# Side-chain edits at a nanobody interface with a CARDB domain protein

The surface covered by this nanobody consisted of β-strands and adjoining loops on a CARDB domain-containing protein from Pseudomonadota. It combined aromatic and small polar side chains with a few acidic ones.

Target sequence: MASGTLGQADLAATTNTAVYTVPAGKVASFNVNVLNRTTSNVTVRMAISATSSPTNSEFLEYEATVPANGVMERTGLVASAGKNLVIYASSTGVSVNVFGFEE

Starting nanobody: QVQLVESGGGLVQAEGSLRLSCLVSGDGFKYFYLGWYRQAPGKQREFVARILGGDHTKYADSVRGRFTISKDNSKKTLYLQMGSLQPEDTAVYYCRLLGLGDYWGQGTQVTVSS

Structure prediction before any mutation:
Amino acid sequence: MASGTLGQADLAATTNTAVYTVPAGKVASFNVNVLNRTTSNVTVRMAISATSSPTNSEFLEYEATVPANGVMERTGLVASAGKNLVIYASSTGVSVNVFGFEE
Amino acid sequence: QVQLVESGGGLVQAEGSLRLSCLVSGDGFKYFYLGWYRQAPGKQREFVARILGGDHTKYADSVRGRFTISKDNSKKTLYLQMGSLQPEDTAVYYCRLLGLGDYWGQGTQVTVSS
């Protein structure tokens, strides 16, 4: 059982980033923390998707506001092998941390 | 800090049933893993069952078909329904939570008499 940090990123603006991909043959359970390090509001999209280009049904958050210096957190997410946690932010200055385990 | 308190253990005759509960206190329901383990005298602690998300379950081969893991998020409680109990199921049962930390309860004794 491997647990700990599964993925981290400092997001580019307006770019889909696959912060974490579940390894072949595994299932993962994880929490996602999104930190806005800037002094302005940022909007964020979050998806669990087979690719880095999520379809509409794959979004968990779409254009959700993360306030200046604020945090958005999703917990207890489960994804199967080959799925990507894809995060998109409206500007730079957003940190993403994924913590959990794989089995 | 997170605390886990097991209850529901006791003495039961073979082929009987018990339901174990594990109450999670504190801010610990921000988790990615809930599970049950057991330890018989003189043995290492062994995996029994775990649940991920709402319904993604896994069981040890020795309990599959007889035990059911479930949870109730509103009550912050993890359950283990144990059926068709055998003397080999006699052990202290522990719940485990993985989240910001790795937490164990203090255990509840289950004794199955023949």

Residues are numbered sequentially along each chain, without an antibody numbering scheme. All structures and binding outcomes were computed, and none was measured. Each design was made from the best one so far, the incumbent, and compared with it.

## CDR1 and its neighbouring loops

In silico, the affinity of Lys30→Pro + Tyr31→Arg + Phe32→Pro + His56→Lys fell far below that of the starting design. Binder Lys30 had formed a salt bridge with target Glu73, while binder Phe32 lay against target Phe30, Phe99 and Phe101 and hydrogen-bonded to Ser29 through its backbone. The variant could not be placed reliably. Proline offers no charge, aromatic ring or backbone NH, and may have distorted the loop.

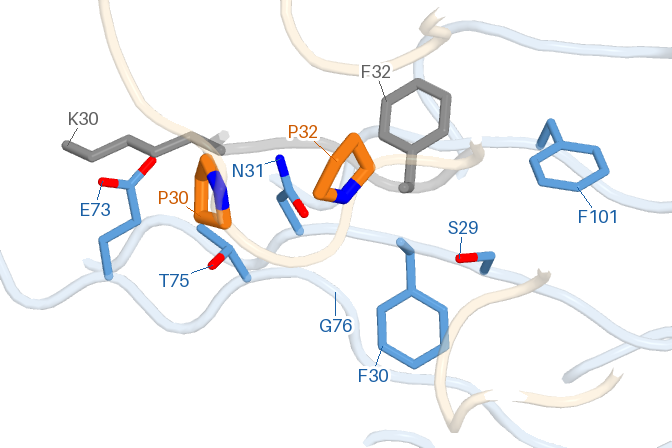
Phe32→Pro and Lys30→Pro laid onto the incumbent's pose near target Ser29, Glu73 and Phe101, with old side chains gray, new ones orange and target residues blue. Only one of the repeated predictions is pictured each time, with dashes for its possible hydrogen bonds; the text goes by what most predictions agree on, which may be fewer bonds.

Tyr31→Thr + Tyr33→Met + Leu52→Tyr + His56→Ile showed a large loss in predicted affinity. Binder Tyr33 and Leu52 had both touched target Phe101, and His56 had rested on target Val27 and Val78. No dependable pose emerged. Reshaping both neighbours of Phe101 may have spoiled the fit, although no edit was isolated.

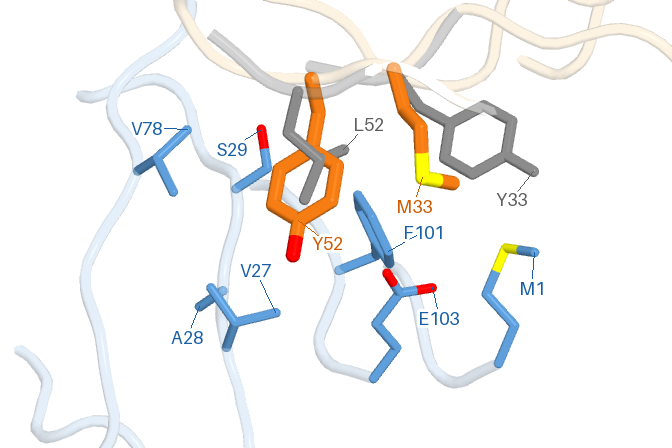
Leu52→Tyr and Tyr33→Met laid onto the incumbent's pose near target Met1, Ser29 and Phe101.

With Phe32→Leu + Lys58→Glu + Gly99→Glu, the modelled complex seemed far more loosely bound. Binder Lys58 had grazed target Glu103, and binder Gly99 had grazed target Phe99. The new binding mode was uncertain, but adding carboxylates near an acidic surface could have been unfavorable.

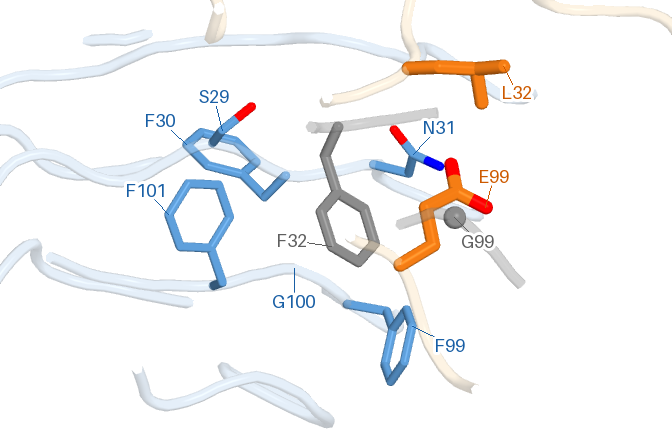
Phe32→Leu and Gly99→Glu laid onto the incumbent's pose near target Asn31, Phe99 and Phe101.

## CDR3 and the strand around target Asn31

Leu34→Ile + Leu98→Ile + Leu100→Trp was predicted to be a better binder than the incumbent, and replaced it. Binder Leu100 had made no persistent contact, whereas Trp100 spread over target Asn31, Val32, Asn33, Glu73 and Thr75. Binder Ile34 stayed clear of the target, Ile98 brushed target Ser3, and His56 lost target Val27. The broad indole, which can cover polar and nonpolar groups alike, was the likeliest contributor, though all three edits came together.

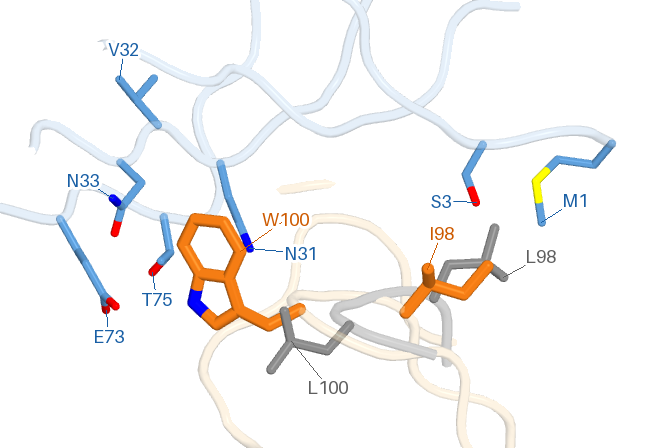
Leu100→Trp and Leu98→Ile with target Ser3, Asn31, Asn33, Glu73 and Thr75.

The computed affinity of Tyr31→Asn + Phe32→Ile + Lys58→Gly declined sharply relative to this new incumbent. Binder Tyr31 had shared a backbone hydrogen bond with target Gly76, Phe32 had covered the aromatic patch, and Lys58 had been peripheral. The variant had no trustworthy placement. Removing adjacent rings may have altered CDR1's shape.

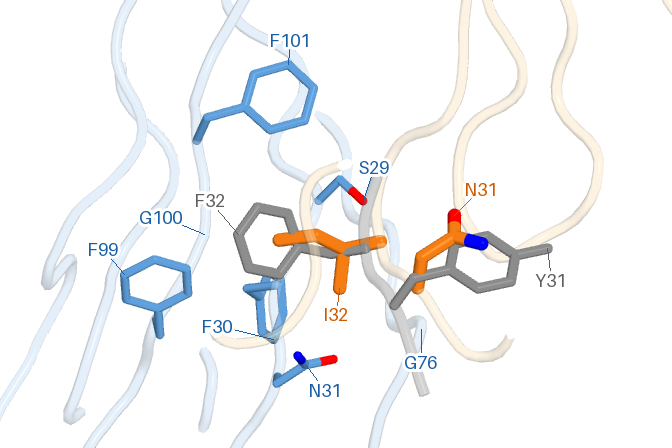
Phe32→Ile and Tyr31→Asn with target Ser29, Gly76 and Phe101.

## The surface from target Gly76 to Phe101

Gly53→Phe gave a gain in predicted affinity and was carried forward. Binder Gly53 had made a backbone hydrogen bond to target Ser29, whereas Phe53 lay against target Gly76. Glycine leaves its backbone exposed to a flat ring, and that packing apparently outweighed the lost bond.

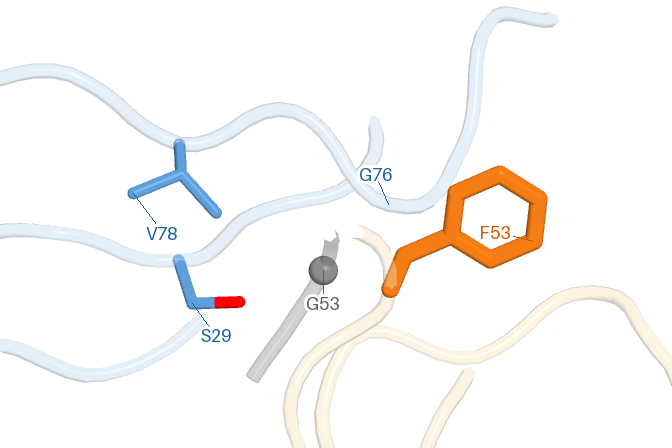
Gly53→Phe with target Ser29, Gly76 and Val78.

With Phe32→Leu, the modelled complex seemed about as tightly bound, and the incumbent was retained. Leucine kept target Phe30, Asn31 and Phe101 but gave up the ring's wider reach and the hydrogen bond to Ser29. Binder Lys30 lost target Glu73 and Thr75, and Leu52 lost Ser29. In apparent compensation, binder Arg96 hydrogen-bonded to target Ser3, and Ile98 reached target Gly100 and Phe101.

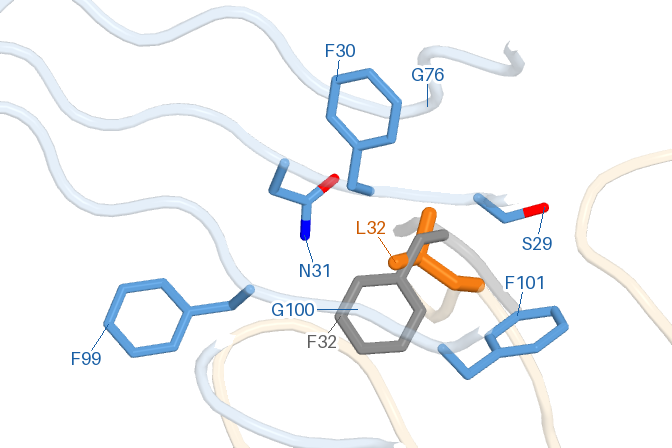
Phe32→Leu with target Ser29, Phe30, Asn31 and Phe101.

## Where CDR1 and CDR3 meet the target

Lys30→Ser + Phe32→Thr + Tyr33→Ile + Gly99→Gln was predicted to be a much worse binder. The edits removed the lysine paired with target Glu73 and both rings touching target Phe101, and added bulk beside target Asn31. No pose was well supported, perhaps because too much hydrophobic surface had gone.

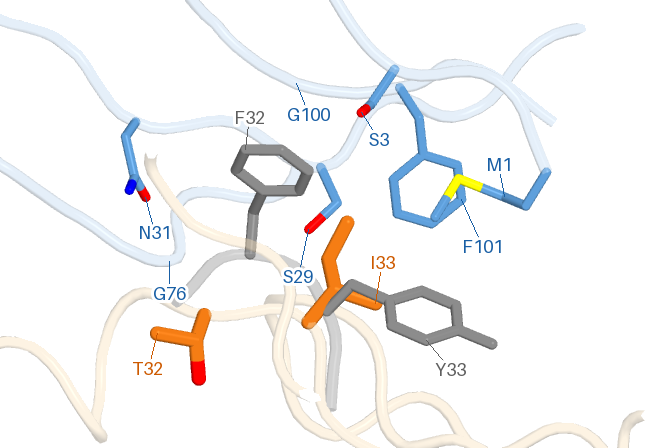
Phe32→Thr and Tyr33→Ile laid onto the incumbent's pose near target Met1, Ser29 and Phe101.

In silico, affinity dropped steeply with Tyr33→His + Ile98→Leu + Gly99→Ser. Binder Tyr33 had lain against target Met1 and Phe101, while Ile98 and Gly99 had made only glancing contacts. The variant's placement was unresolved. The more polar histidine might have suited those nonpolar partners poorly, but its effect could not be separated.

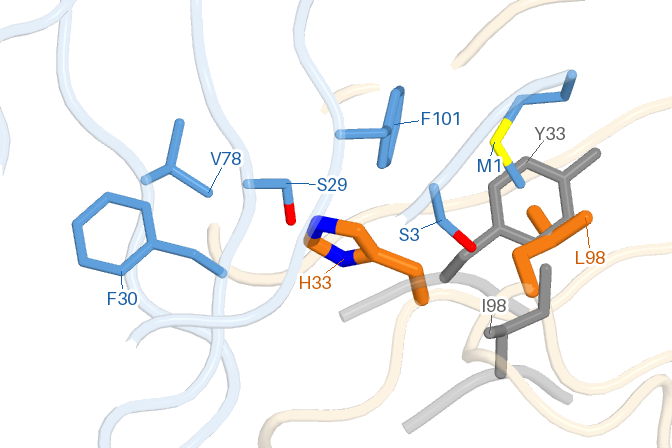
Tyr33→His and Ile98→Leu laid onto the incumbent's pose near target Met1, Ser3 and Phe101.

Lys30→Asp + Tyr31→Asp + Tyr33→Phe + Gly99→Thr produced a large loss in computed affinity, with no reliable pose. Aspartates replaced the binder residues that had bonded to target Glu73 and Gly76. Repulsion from Glu73 was one plausible cause, and crowding by threonine near target Asn31 was another.

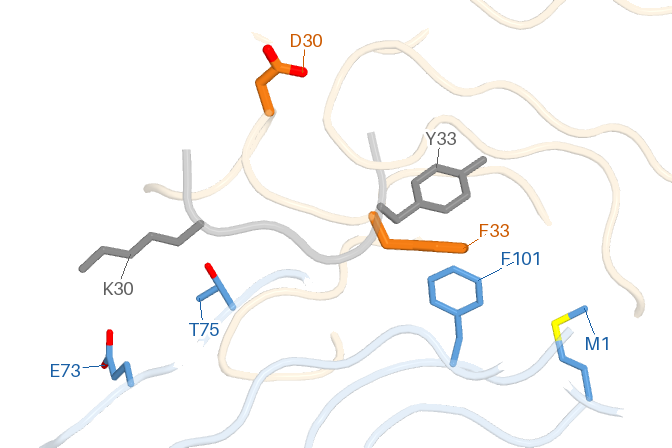
Tyr33→Phe and Lys30→Asp with target Met1, Glu73, Thr75 and Phe101.

With Gly99→Ser alone, the predicted complex seemed far more loosely bound and had no well-defined pose. Binder Gly99 had only brushed target Asn31, so lost contacts did not explain the result. In this setting, the loop may have needed glycine's small size or backbone freedom.

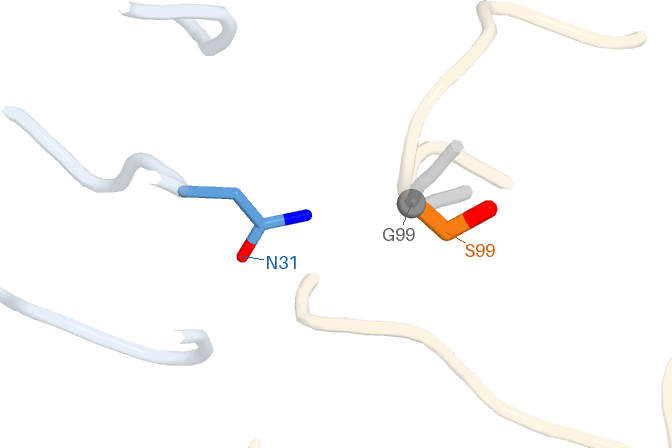
Gly99→Ser beside target Asn31.

Gly28→Ser + Phe32→Leu + Tyr33→Phe + Gly99→Ser was predicted to bind better, and became the incumbent. Binder Ser99 now made a backbone hydrogen bond to target Asn31. Leu32 touched target Ser29, Phe30, Asn31 and Phe101, Phe33 kept target Met1 and Phe101, and Ser28 made no lasting contact. Binder Arg96 bonded to the Met1 backbone and Ile98 settled against Ser3 and Phe101, while Lys30 lost Glu73 and Thr75 and Leu52 lost Ser29. Neither Leu32 nor Ser99 had helped alone, suggesting that the edits depended on one another.

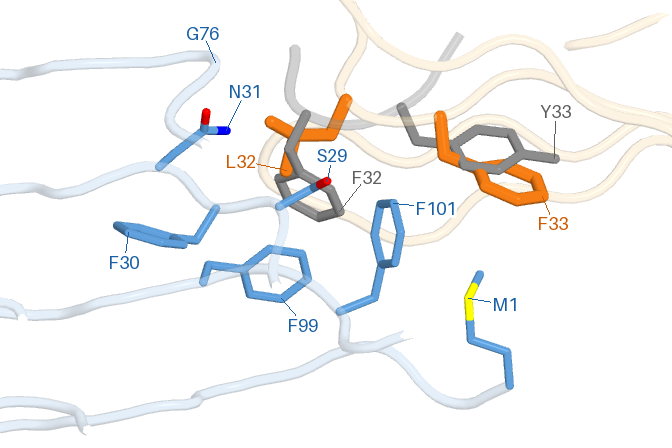
Phe32→Leu and Tyr33→Phe with target Met1, Phe30, Asn31 and Phe101.

## The target's N-terminus and aromatic patch

The modelled affinity of Phe33→Leu + Arg96→Trp + Asp102→Trp declined greatly. Binder Leu33 kept the same partners, and Trp102 still hydrogen-bonded to target Ser3. Trp96 touched target Met1 but lacked arginine's bond to its backbone. Binder Phe53 also lost target Gly76, and Ile98 lost Ser3, suggesting that bulky rings at the N-terminus had shifted the whole interface.

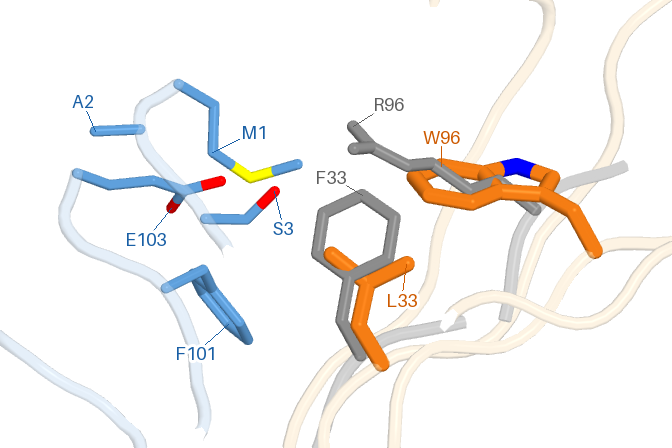
Phe33→Leu and Arg96→Trp with target Met1, Ser3 and Phe101.

The reversion Leu32→Phe caused a large loss in predicted affinity. Leucine had fitted against target Ser29, Phe30, Asn31 and Phe101, whereas the variant could not be positioned with confidence. Phenylalanine had been acceptable with binder Gly99, but every design pairing it with Ser99 fared badly. Both positions bordered target Asn31, so they may have competed for space.

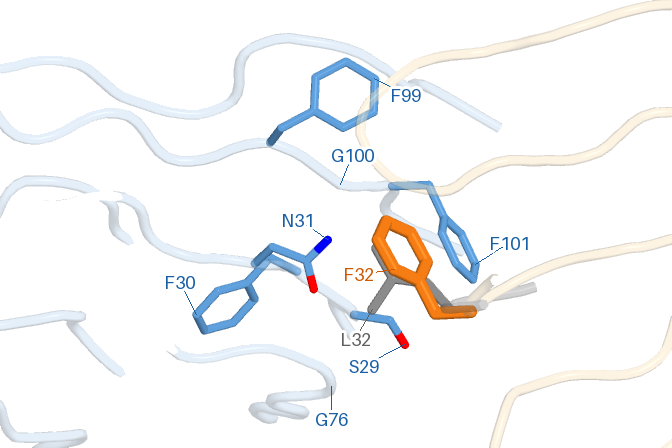
Leu32→Phe with target Ser29, Phe30, Asn31 and Phe101.

With Leu32→Ile + Phe33→Tyr + Phe53→Trp + Asp102→Glu, the computed complex seemed much more loosely bound. Binder Ile32 gained target Gly100 but lost Ser29 and Asn31, and Trp53 left target Gly76. Tyr33 kept its partners, while Glu102 retained only the hydrogen bond to target Ser3. Binder Arg96 switched from Met1 to Ser3, and Ile98 from Ser3 to Gly100. These conservative changes apparently added up to a poorer fit.

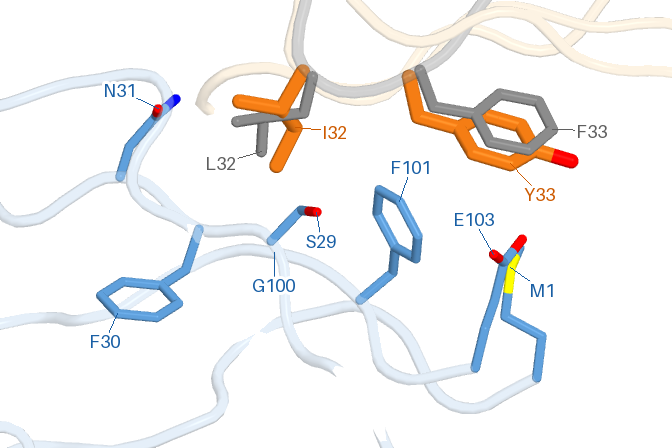
Leu32→Ile and Phe33→Tyr with target Met1, Phe30, Gly100 and Phe101.

## The strands around target Glu73

Trp100→Tyr was predicted to be a far worse binder than the incumbent. Tyrosine gained a hydrogen bond to target Glu73 and still touched Asn31, but lost target Val32, Asn33, Thr75 and Phe99. The new bond apparently could not replace the area covered by the indole.

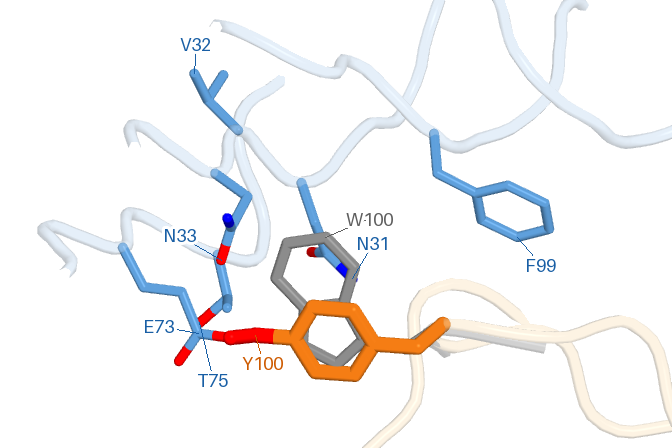
Trp100→Tyr with target Asn31, Val32, Asn33, Glu73, Thr75 and Phe99.

## The resulting interface

The best design carried Gly28→Ser + Phe32→Leu + Tyr33→Phe + Leu34→Ile + Gly53→Phe + Leu98→Ile + Gly99→Ser + Leu100→Trp. It was predicted to bind far better than the starting nanobody, with a confidently modelled interface.

Final nanobody: QVQLVESGGGLVQAEGSLRLSCLVSGDSFKYLFIGWYRQAPGKQREFVARILFGDHTKYADSVRGRFTISKDNSKKTLYLQMGSLQPEDTAVYYCRLISWGDYWGQGTQVTVSS

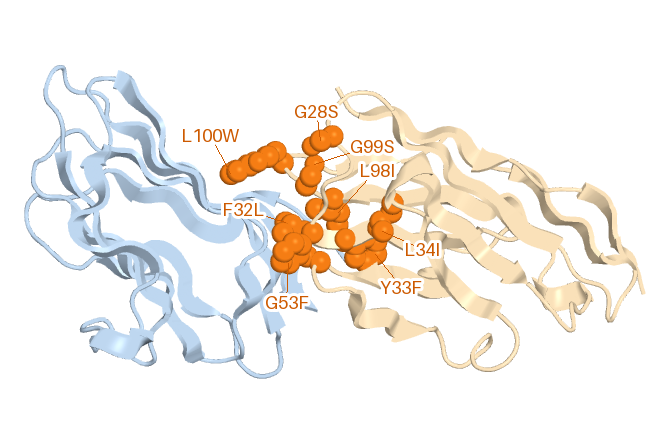
The whole final complex, with the target pale blue, the binder pale orange and side chains differing from the start as orange spheres.

The predictions favored hydrophobic cover for target Phe101, supplied by binder Leu32, Phe33, Leu52 and Ile98. They favored tryptophan at binder position 100, spanning the strands around target Asn31 and Glu73, and phenylalanine at 53 against target Gly76. Serine at 99, bonded through its backbone to Asn31, was favored only in the company of Leu32 and the edits that came with it. Polar contacts completed the site: binder Arg50 paired with target Glu103, Arg96 with the Met1 backbone, and Asp102 with Ser3. The salt bridge from binder Lys30 was dispensable.

The clearest things to avoid were tyrosine in place of Trp100 and the pairing of Phe32 with Ser99. Prolines in CDR1, added carboxylates near the target's glutamates and tryptophans at its N-terminus also accompanied large predicted losses, though only within combined edits.